# Shaping a minibinder against a DUF2147 protein

The target is a DUF2147 domain-containing protein from Spirosomataceae: MIALLLSGLSILTSFTSTAVENRIVGIWQSVDNDLRVEMYAHNGQYNGRLAWFLCADDDPPMAAQLDTENPNPALRSRPWLGMNIVEQLTYTGHDEWSGGKVYDPNSGHTFEATVRLTNPDRLIVRGFWKTPLFGRNMQFHRIAPGEKQPGELSAKK

The starting design is a 75-residue minibinder: MTEEERVEKVRELVLKLYEELKKEEPSAELISLEVTPTKITIKLDLGDGVEEFVNDSKEALKQLKDELKGDYFND

Structure prediction before any mutation:
Amino acid sequence: MIALLLSGLSILTSFTSTAVENRIVGIWQSVDNDLRVEMYAHNGQYNGRLAWFLCADDDPPMAAQLDTENPNPALRSRPWLGMNIVEQLTYTGHDEWSGGKVYDPNSGHTFEATVRLTNPDRLIVRGFWKTPLFGRNMQFHRIAPGEKQPGELSAKK
Amino acid sequence: MTEEERVEKVRELVLKLYEELKKEEPSAELISLEVTPTKITIKLDLGDGVEEFVNDSKEALKQLKDELKGDYFND
Repeated sequence: MIALLLSGLSILTSFTSTAVENRIVGIWQSVDNDLRVEMYAHNGQYNGRLAWFLCADDDPPMAAQLDTENPNPALRSRPWLGMNIVEQLTYTGHDEWSGGKVYDPNSGHTFEATVRLTNPDRLIVRGFWKTPLFGRNMQFHRIAPGEKQPGELSAKK
Repeated sequence: MTEEERVEKVRELVLKLYEELKKEEPSAELISLEVTPTKITIKLDLGDGVEEFVNDSKEALKQLKDELKGDYFND
């Protein structure tokens, strides 16, 4: 049960706010079925790590794909799998988390990020450069714990 | 405003916004701009590769008016 807010007290709003803010926590699969992002809480903000992605036939296996396009040479040997591609989101109300960044390892570019729930199981990530007009949406649906990925029947067990 | 007039206005405003941003980011180069009644596709080279941006045309007109208010719109 959510504790009551009293006049002159702010200590209990964090419980209500945390439950509302945590709605993006979970595993999300792109509507094109080519990647999954695990959204998680971190230091009062929200990050998303790359949990799975579809490999082309002539690309390295998923566990061997490296962040070679990163502009920082010191980061180029890190794996794609498990890296944070979304960082520093904060809840800004109205089912929106903003003030974050999204990294595209294909290009090595980082964009500003906002995230919005259109319903409990549909997430939209918008990455943009300088202005929202120079941006692009990526849509995700929530996946249940233990739900198998395309091709997972042979690989993940 | 007709659909065709809206498409042309959106194109004009996107180009104005690009020119303003280029003053602060000279390495950005507009590669292509496609505007239809429903969709805007913008390709920019950010200096080290091309990025593609996609927007709904009606939503973009609203955003453009907000971004360019005062300097590019009367009233």

The site centers on a target loop running from Trp129 to Phe134, rich in aromatic and greasy side chains. Beside it lie Ser107 and the strand residues Asp104, His109, Phe111, Arg126, Gly135, Arg136 and Asn137. The binder meets this surface with two helices, two strands and their loops. Residues numbered above 100 always belong to the target, and all others to the binder.

All structures and effects described here come from computation, not from experiment. Each trial alters the incumbent, the best design so far, and is compared with it.

## The third strand and second helix

Trial 1 changes Glu51 to Arg and Glu52 to Phe, and predicted binding is weaker. In the incumbent, Glu51 hydrogen-bonds to the target's Ser107 and His109, despite the like charge of nearby Asp104, while Glu52 makes a backbone hydrogen bond to Arg136. The variant has no reliable modelled placement, so its contacts cannot explain the result.

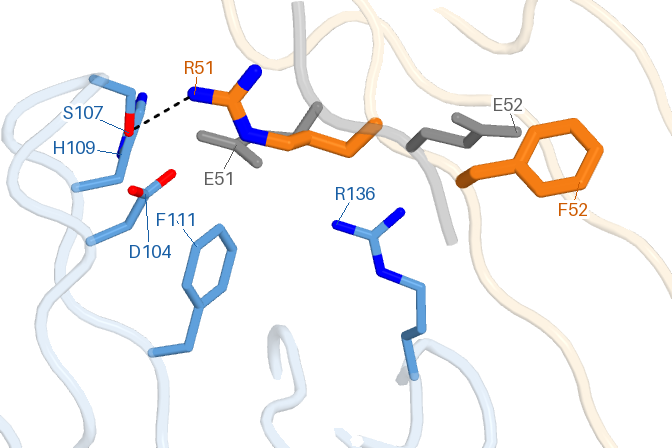
Glu51 to Arg and Glu52 to Phe near Ser107, His109 and Arg136, with old side chains gray, new ones orange and target residues blue. The close-ups each come from a single predicted structure, whose polar contacts are dashed; the text follows the consensus of the predictions, so the two can differ.

Trial 2, Gln63 to Phe with Lys69 to Gly, is predicted to bind much more tightly. Gln63 rests only on the target's Pro132, whereas the phenyl ring also covers Arg126 and Leu133. Nearby, Glu59 gains a salt bridge to Arg126 and a hydrogen bond to Asn137. Position 69 makes no lasting contact either way, so the ring is the likelier cause, though it is not tested alone. Both substitutions enter the incumbent.

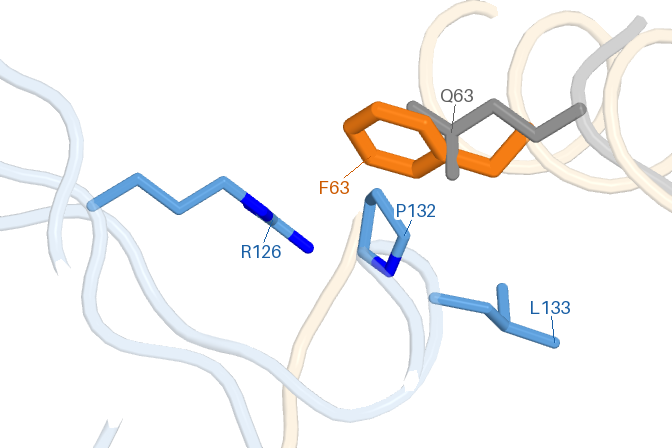
Gln63 to Phe beside Arg126, Pro132 and Leu133.

## Around the target loop and its flanking strands

In trial 3, Glu25 to Arg with Leu44 to Phe is computed to be strongly unfavorable. Arg25 gives up the salt bridge to the target's Lys130, although Glu24 forms one instead. Phe44 touches Trp129 and Phe134 just as leucine does, while Ile42 loses Leu133. Charge reversal, crowding or both may be responsible.

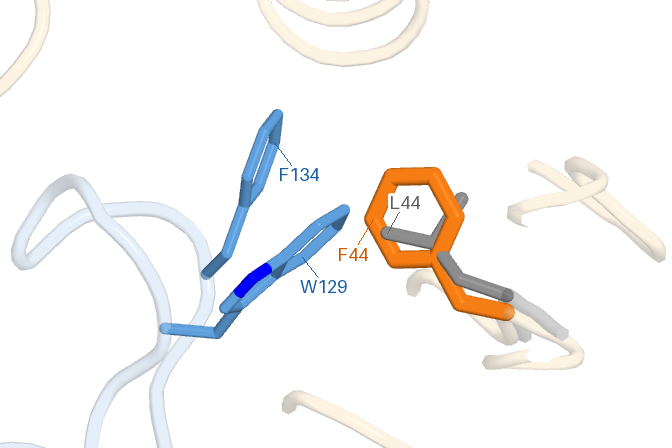
Leu44 to Phe against Trp129 and Phe134.

Trial 4 takes Glu52 to Tyr and Asn55 to Ser, and predicted binding is far weaker. Asn55 hydrogen-bonds to Arg126 and the backbone of Leu133, but the shorter serine only grazes Arg126. Tyr52 lies against Phe111 and Arg136 without the old backbone hydrogen bond. The new packing apparently cannot replace these polar links.

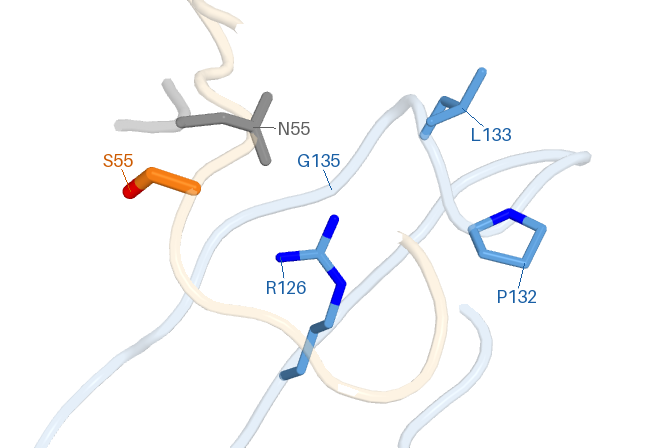
Asn55 to Ser near Arg126, Leu133 and Gly135.

With Glu51 to Leu and Glu67 to Arg, trial 5 is predicted to bind more weakly. Leucine preserves the packing on His109 and Phe111 but cannot hydrogen-bond to Ser107 or His109. Arg67 also drops the hydrogen bond to Thr131, so either loss could matter.

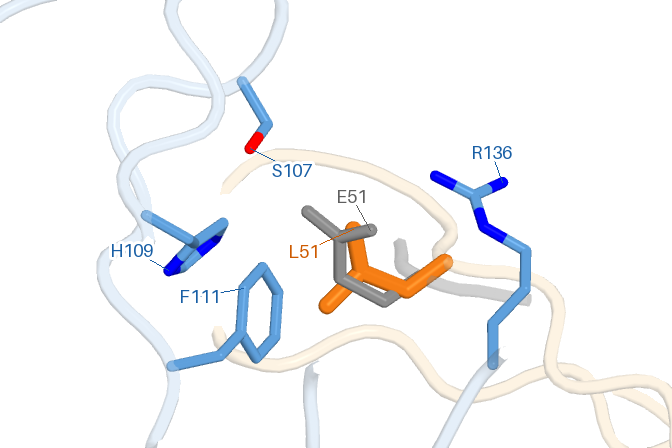
Glu51 to Leu near Ser107, His109 and Phe111.

Trial 6 makes a single substitution, Ala28 to Val, which is computed to be favorable. Both side chains sit in a binder loop against the target's Trp129. Valine may fit the indole ring more snugly, but the unchanged contacts leave the reason open. Val28 is carried forward.

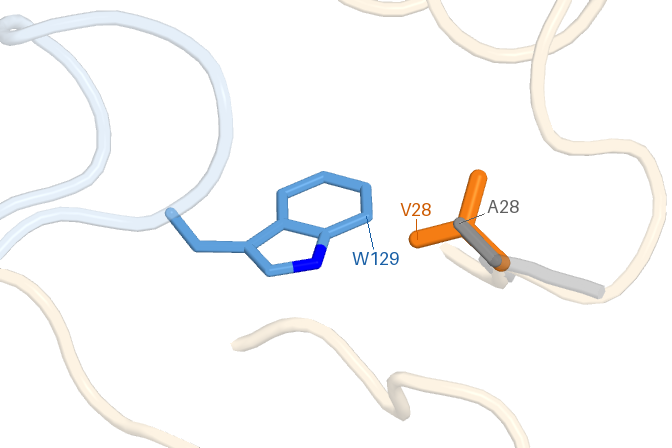
Ala28 to Val beside Trp129.

Trial 7 pairs Leu21 to Ser with Asn55 to Lys, giving much weaker predicted binding. On the first helix, Ser21 touches Trp129 and Lys130 but loses leucine's contact with Phe134. Lys55 bonds to the backbone of Pro132 and Gly135 instead of to Arg126 and Leu133, and the backbone bond between Val54 and Gly135 disappears. A positive side chain probably makes a poor neighbor for Arg126.

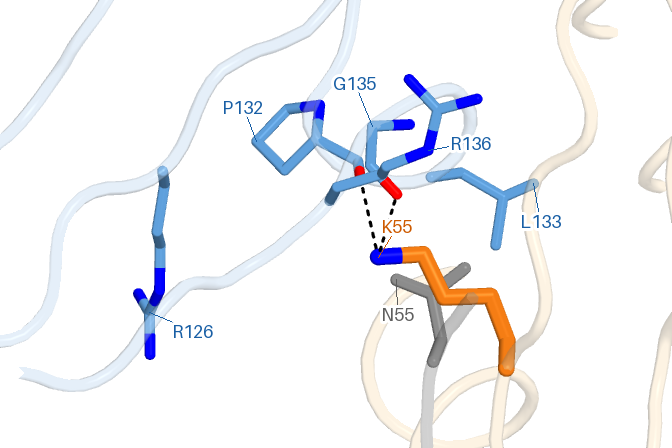
Asn55 to Lys near Arg126, Pro132 and Gly135.

Glu59 to Tyr, alone in trial 8, is computed to be highly unfavorable. Tyrosine leans on Arg126, but the salt bridge to it and the hydrogen bond to Asn137 are gone. Phe63 also loses Arg126, and Glu67 loses Thr131. The carboxylate seems to help seat the whole second helix.

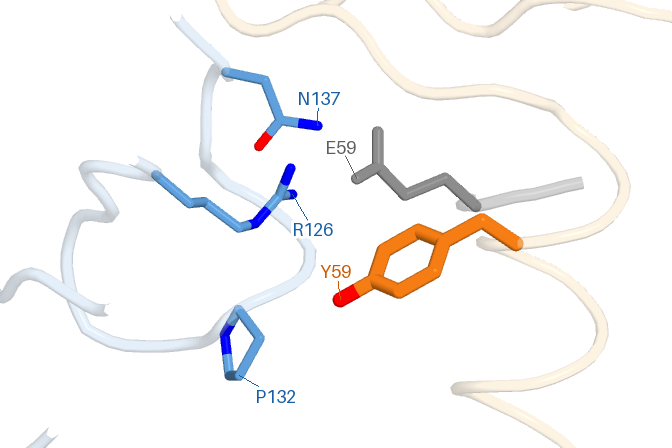
Glu59 to Tyr beside Arg126 and Asn137.

## The His109 and Phe111 patch

Trial 9 changes Leu46 to Phe and Glu51 to Gly, and predicted binding is much weaker. The ring at loop position 46 reaches His109 and Phe111 as well as Trp129, but glycine abandons all of Glu51's contacts. Covering this patch with a ring appears to be no replacement for hydrogen-bonding to it.

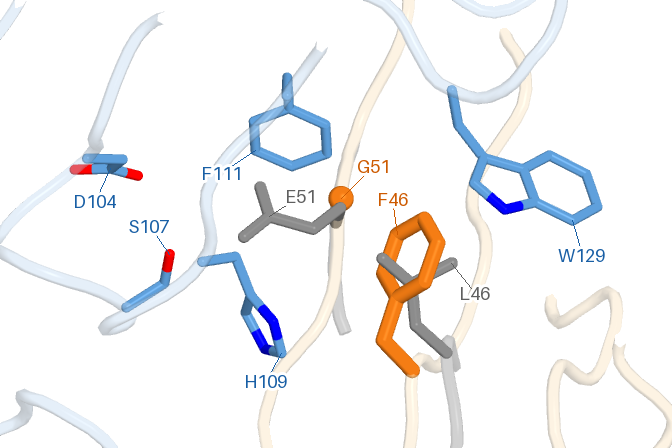
Leu46 to Phe and Glu51 to Gly near His109, Phe111 and Trp129.

Trial 10 combines Ile42 to Val with Glu51 to Gly and is predicted to bind more weakly. Gly51 again leaves Ser107 and His109 without its hydrogen bonds. On the second strand, valine, one carbon smaller than isoleucine, keeps Phe134 but no longer reaches Leu133. The milder decline than in trial 9 suggests that Phe46 carries a cost of its own.

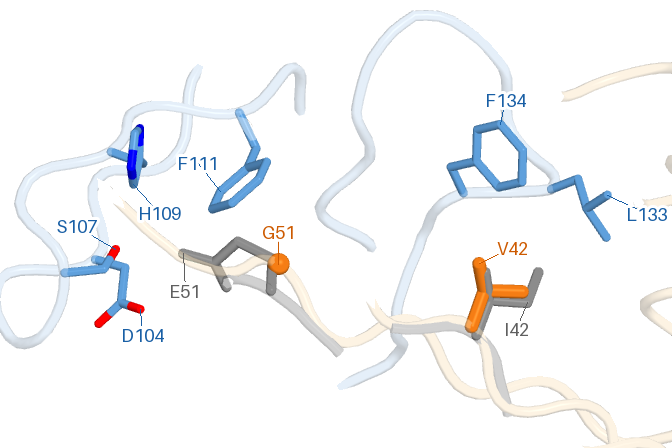
Glu51 to Gly and Ile42 to Val, with Ser107, His109, Leu133 and Phe134.

## The aromatic center and its rim

For trial 11, Glu25 to Tyr and Phe53 to Asn, the computed effect is strongly unfavorable. Phe53, on the third strand, nestles among Phe111, Trp129, Phe134 and Gly135. Asparagine hydrogen-bonds to Arg126 and the Gly135 backbone but leaves all three aromatics, and Tyr25 forfeits the Lys130 salt bridge. The binder shifts on the target, plausibly because a central anchor is missing.

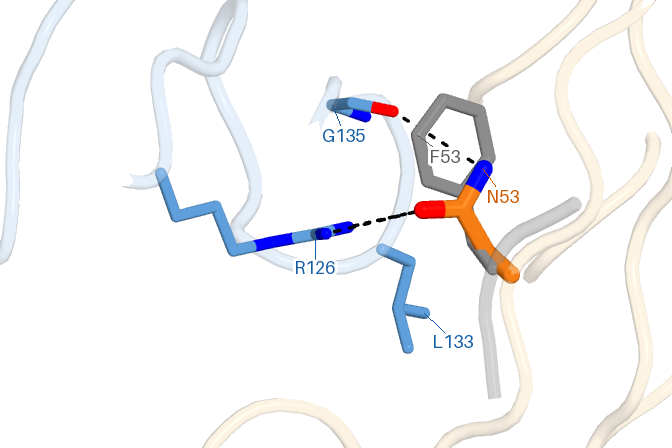
Phe53 to Asn near Arg126, Leu133 and Gly135, with the old binder overlaid on the new pose.

Trial 12 changes only Phe53 to Tyr, and predicted binding is far weaker. The variant cannot be placed on the target with confidence, so there are no new contacts to read. Tyrosine adds just a hydroxyl, which may find neither room nor a partner in this nonpolar pocket.

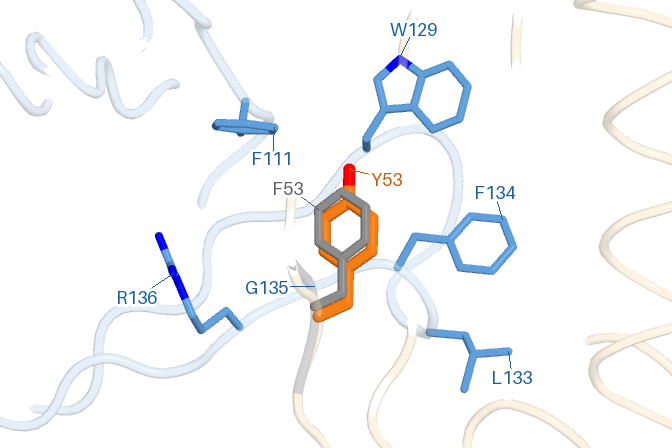
Phe53 to Tyr among Phe111, Trp129, Phe134 and Gly135.

Ile42 to Val and Phe53 to Ser make up trial 13, which is predicted to bind much more weakly. Serine keeps Phe134 and Gly135 but falls short of Phe111 and Trp129, and Val42 again loses Leu133. Shrinking both probably leaves the hydrophobic center underfilled.

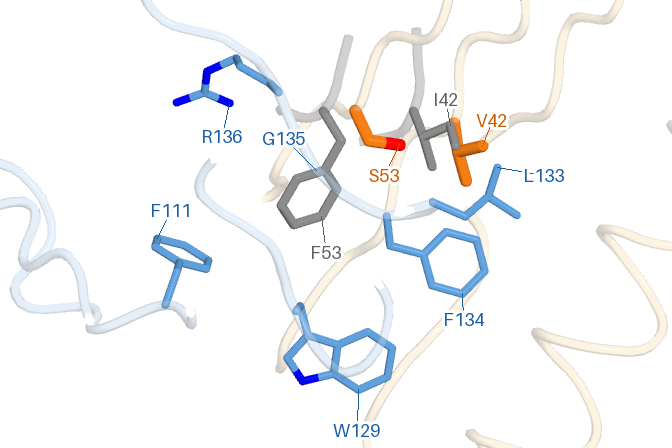
Phe53 to Ser and Ile42 to Val near Phe111, Trp129, Leu133 and Phe134.

In trial 14, Glu51 to Asn with Phe63 to Tyr is computed to be very unfavorable. Tyr63 retains the ring's three partners, Arg126, Pro132 and Leu133, while Asn51 merely brushes Phe111. The lost hydrogen bonds at position 51 are the visible damage, though the added hydroxyl may contribute.

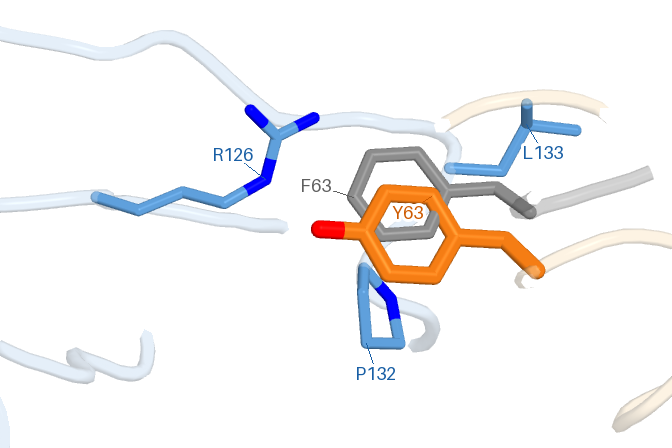
Phe63 to Tyr beside Arg126, Pro132 and Leu133.

Trial 15 takes Leu21 to Val and Val28 to Ser, and predicted binding is stronger. Val21 keeps Lys130 and Phe134 and adds Trp129, which Ser28 still touches. Elsewhere, Leu17 reaches Thr131, Tyr18 reaches Phe134 and Glu51 gains a salt bridge to Arg136, while Phe53 loses Trp129 and Val54 its backbone bond to Gly135. The smaller side chains may let the first helix settle closer, though neither can be credited alone. Both join the incumbent.

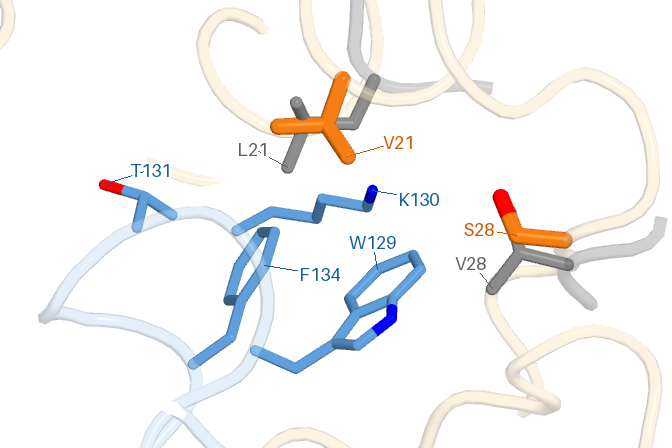
Leu21 to Val and Val28 to Ser near Trp129, Lys130 and Phe134.

## Along the third strand

With Leu46 to Asn and Asn55 to Arg, trial 16 is predicted to bind far more weakly. In the incumbent, Leu46 lies against His109 and Trp129, and Asn55 bonds to Arg126 and the backbone of Leu133 and Gly135. No dependable complex emerges for the variant, so lost packing and repulsion from Arg126 are only possible explanations.

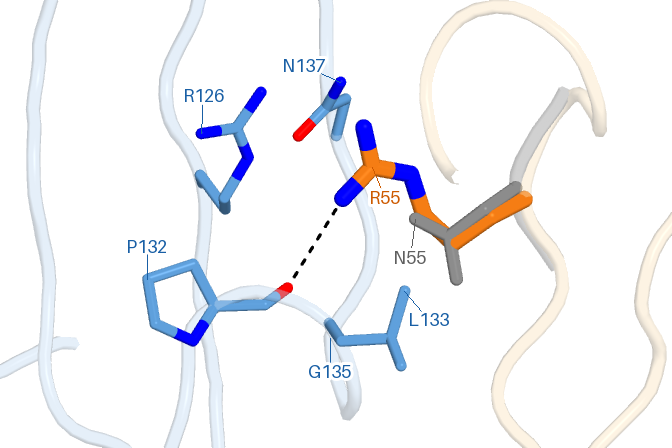
Asn55 to Arg near Arg126, Leu133 and Gly135.

Trial 17, Leu46 to Phe with Phe53 to Tyr, is computed to be strongly unfavorable. Phe46 keeps Trp129 but loses His109, and Tyr53 loses Phe111. Glu51 also lets go of Ser107 and His109, suggesting that the bulkier pair pries this edge away from the target.

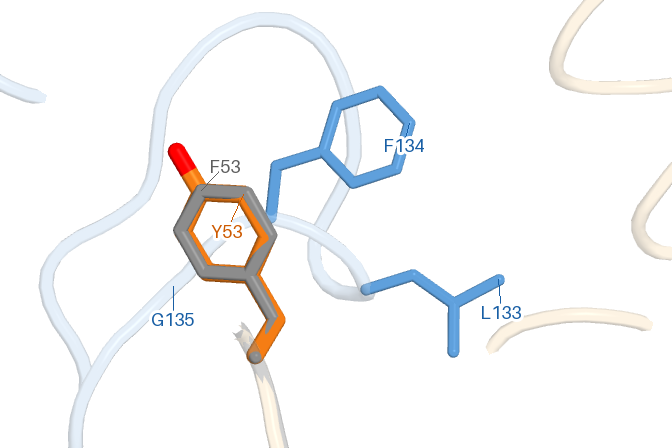
Phe53 to Tyr near Leu133, Phe134 and Gly135, with the old binder overlaid on the new pose.

Trial 18 changes Glu51 to Asp and Ala60 to Leu, and predicted binding is much weaker. Aspartate has the same charge but holds none of glutamate's contacts, so reach appears to matter. On the second helix, Ala60 only skims Leu133, and the larger leucine finds no stable partner.

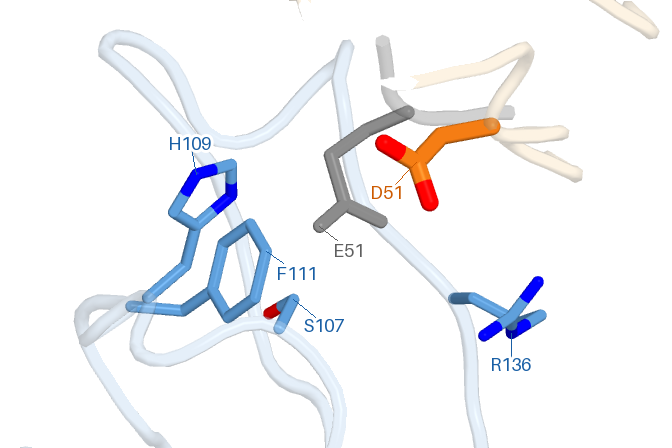
Glu51 to Asp near Ser107, His109 and Arg136.

Trial 19, Glu51 to Ala with Glu52 to Ile, is predicted to bind more weakly. Ile52 preserves the backbone hydrogen bond to Arg136, while Ala51 retains only Phe111. Losing the polar links to Ser107, His109 and Arg136 from position 51 is the likelier cause.

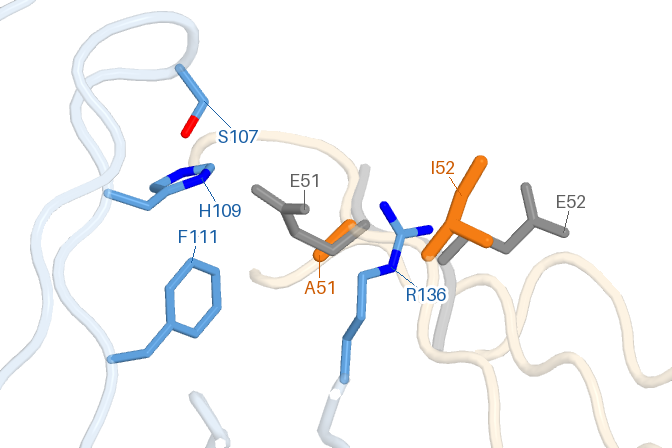
Glu51 to Ala and Glu52 to Ile near Ser107, His109, Phe111 and Arg136.

## What the target wants

The best design comes from trial 15 and is predicted to bind much more tightly than the start. It carries Leu21 to Val, Ala28 to Ser, Gln63 to Phe and Lys69 to Gly: MTEEERVEKVRELVLKLYEEVKKEEPSSELISLEVTPTKITIKLDLGDGVEEFVNDSKEALKFLKDELGGDYFND

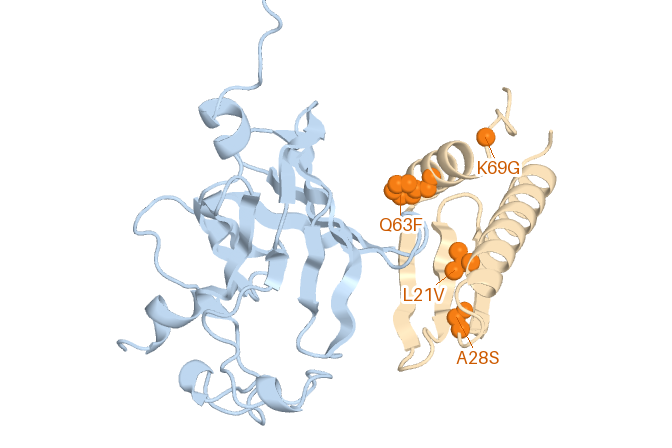
The final complex, with the target pale blue, the binder pale orange and side chains that differ from the start as orange spheres.

The predictions favor a closely fitted hydrophobic cradle for the target's Trp129, Pro132, Leu133 and Phe134. On the binder, that means phenylalanine at 53 and 63, aliphatic side chains at 14, 17, 42, 44, 46 and 64, and compact residues at 21 and 28, best seen as valine paired with serine.

Around that center, they favor polar groups of the proper length and charge: Glu59 for Arg126 and Asn137, Asn55 for Arg126 and the loop backbone, and Glu51 for Ser107, His109 and Arg136. Glu25 and Glu67 supply partners for Lys130 and Thr131.

The clearest substitutions to avoid are tyrosine at 53 or 59, each computed to be strongly unfavorable alone. Evidence from paired substitutions also argues against replacing Glu51 or Asn55, shrinking Phe53 or Ile42, and putting larger rings at 44 or 46.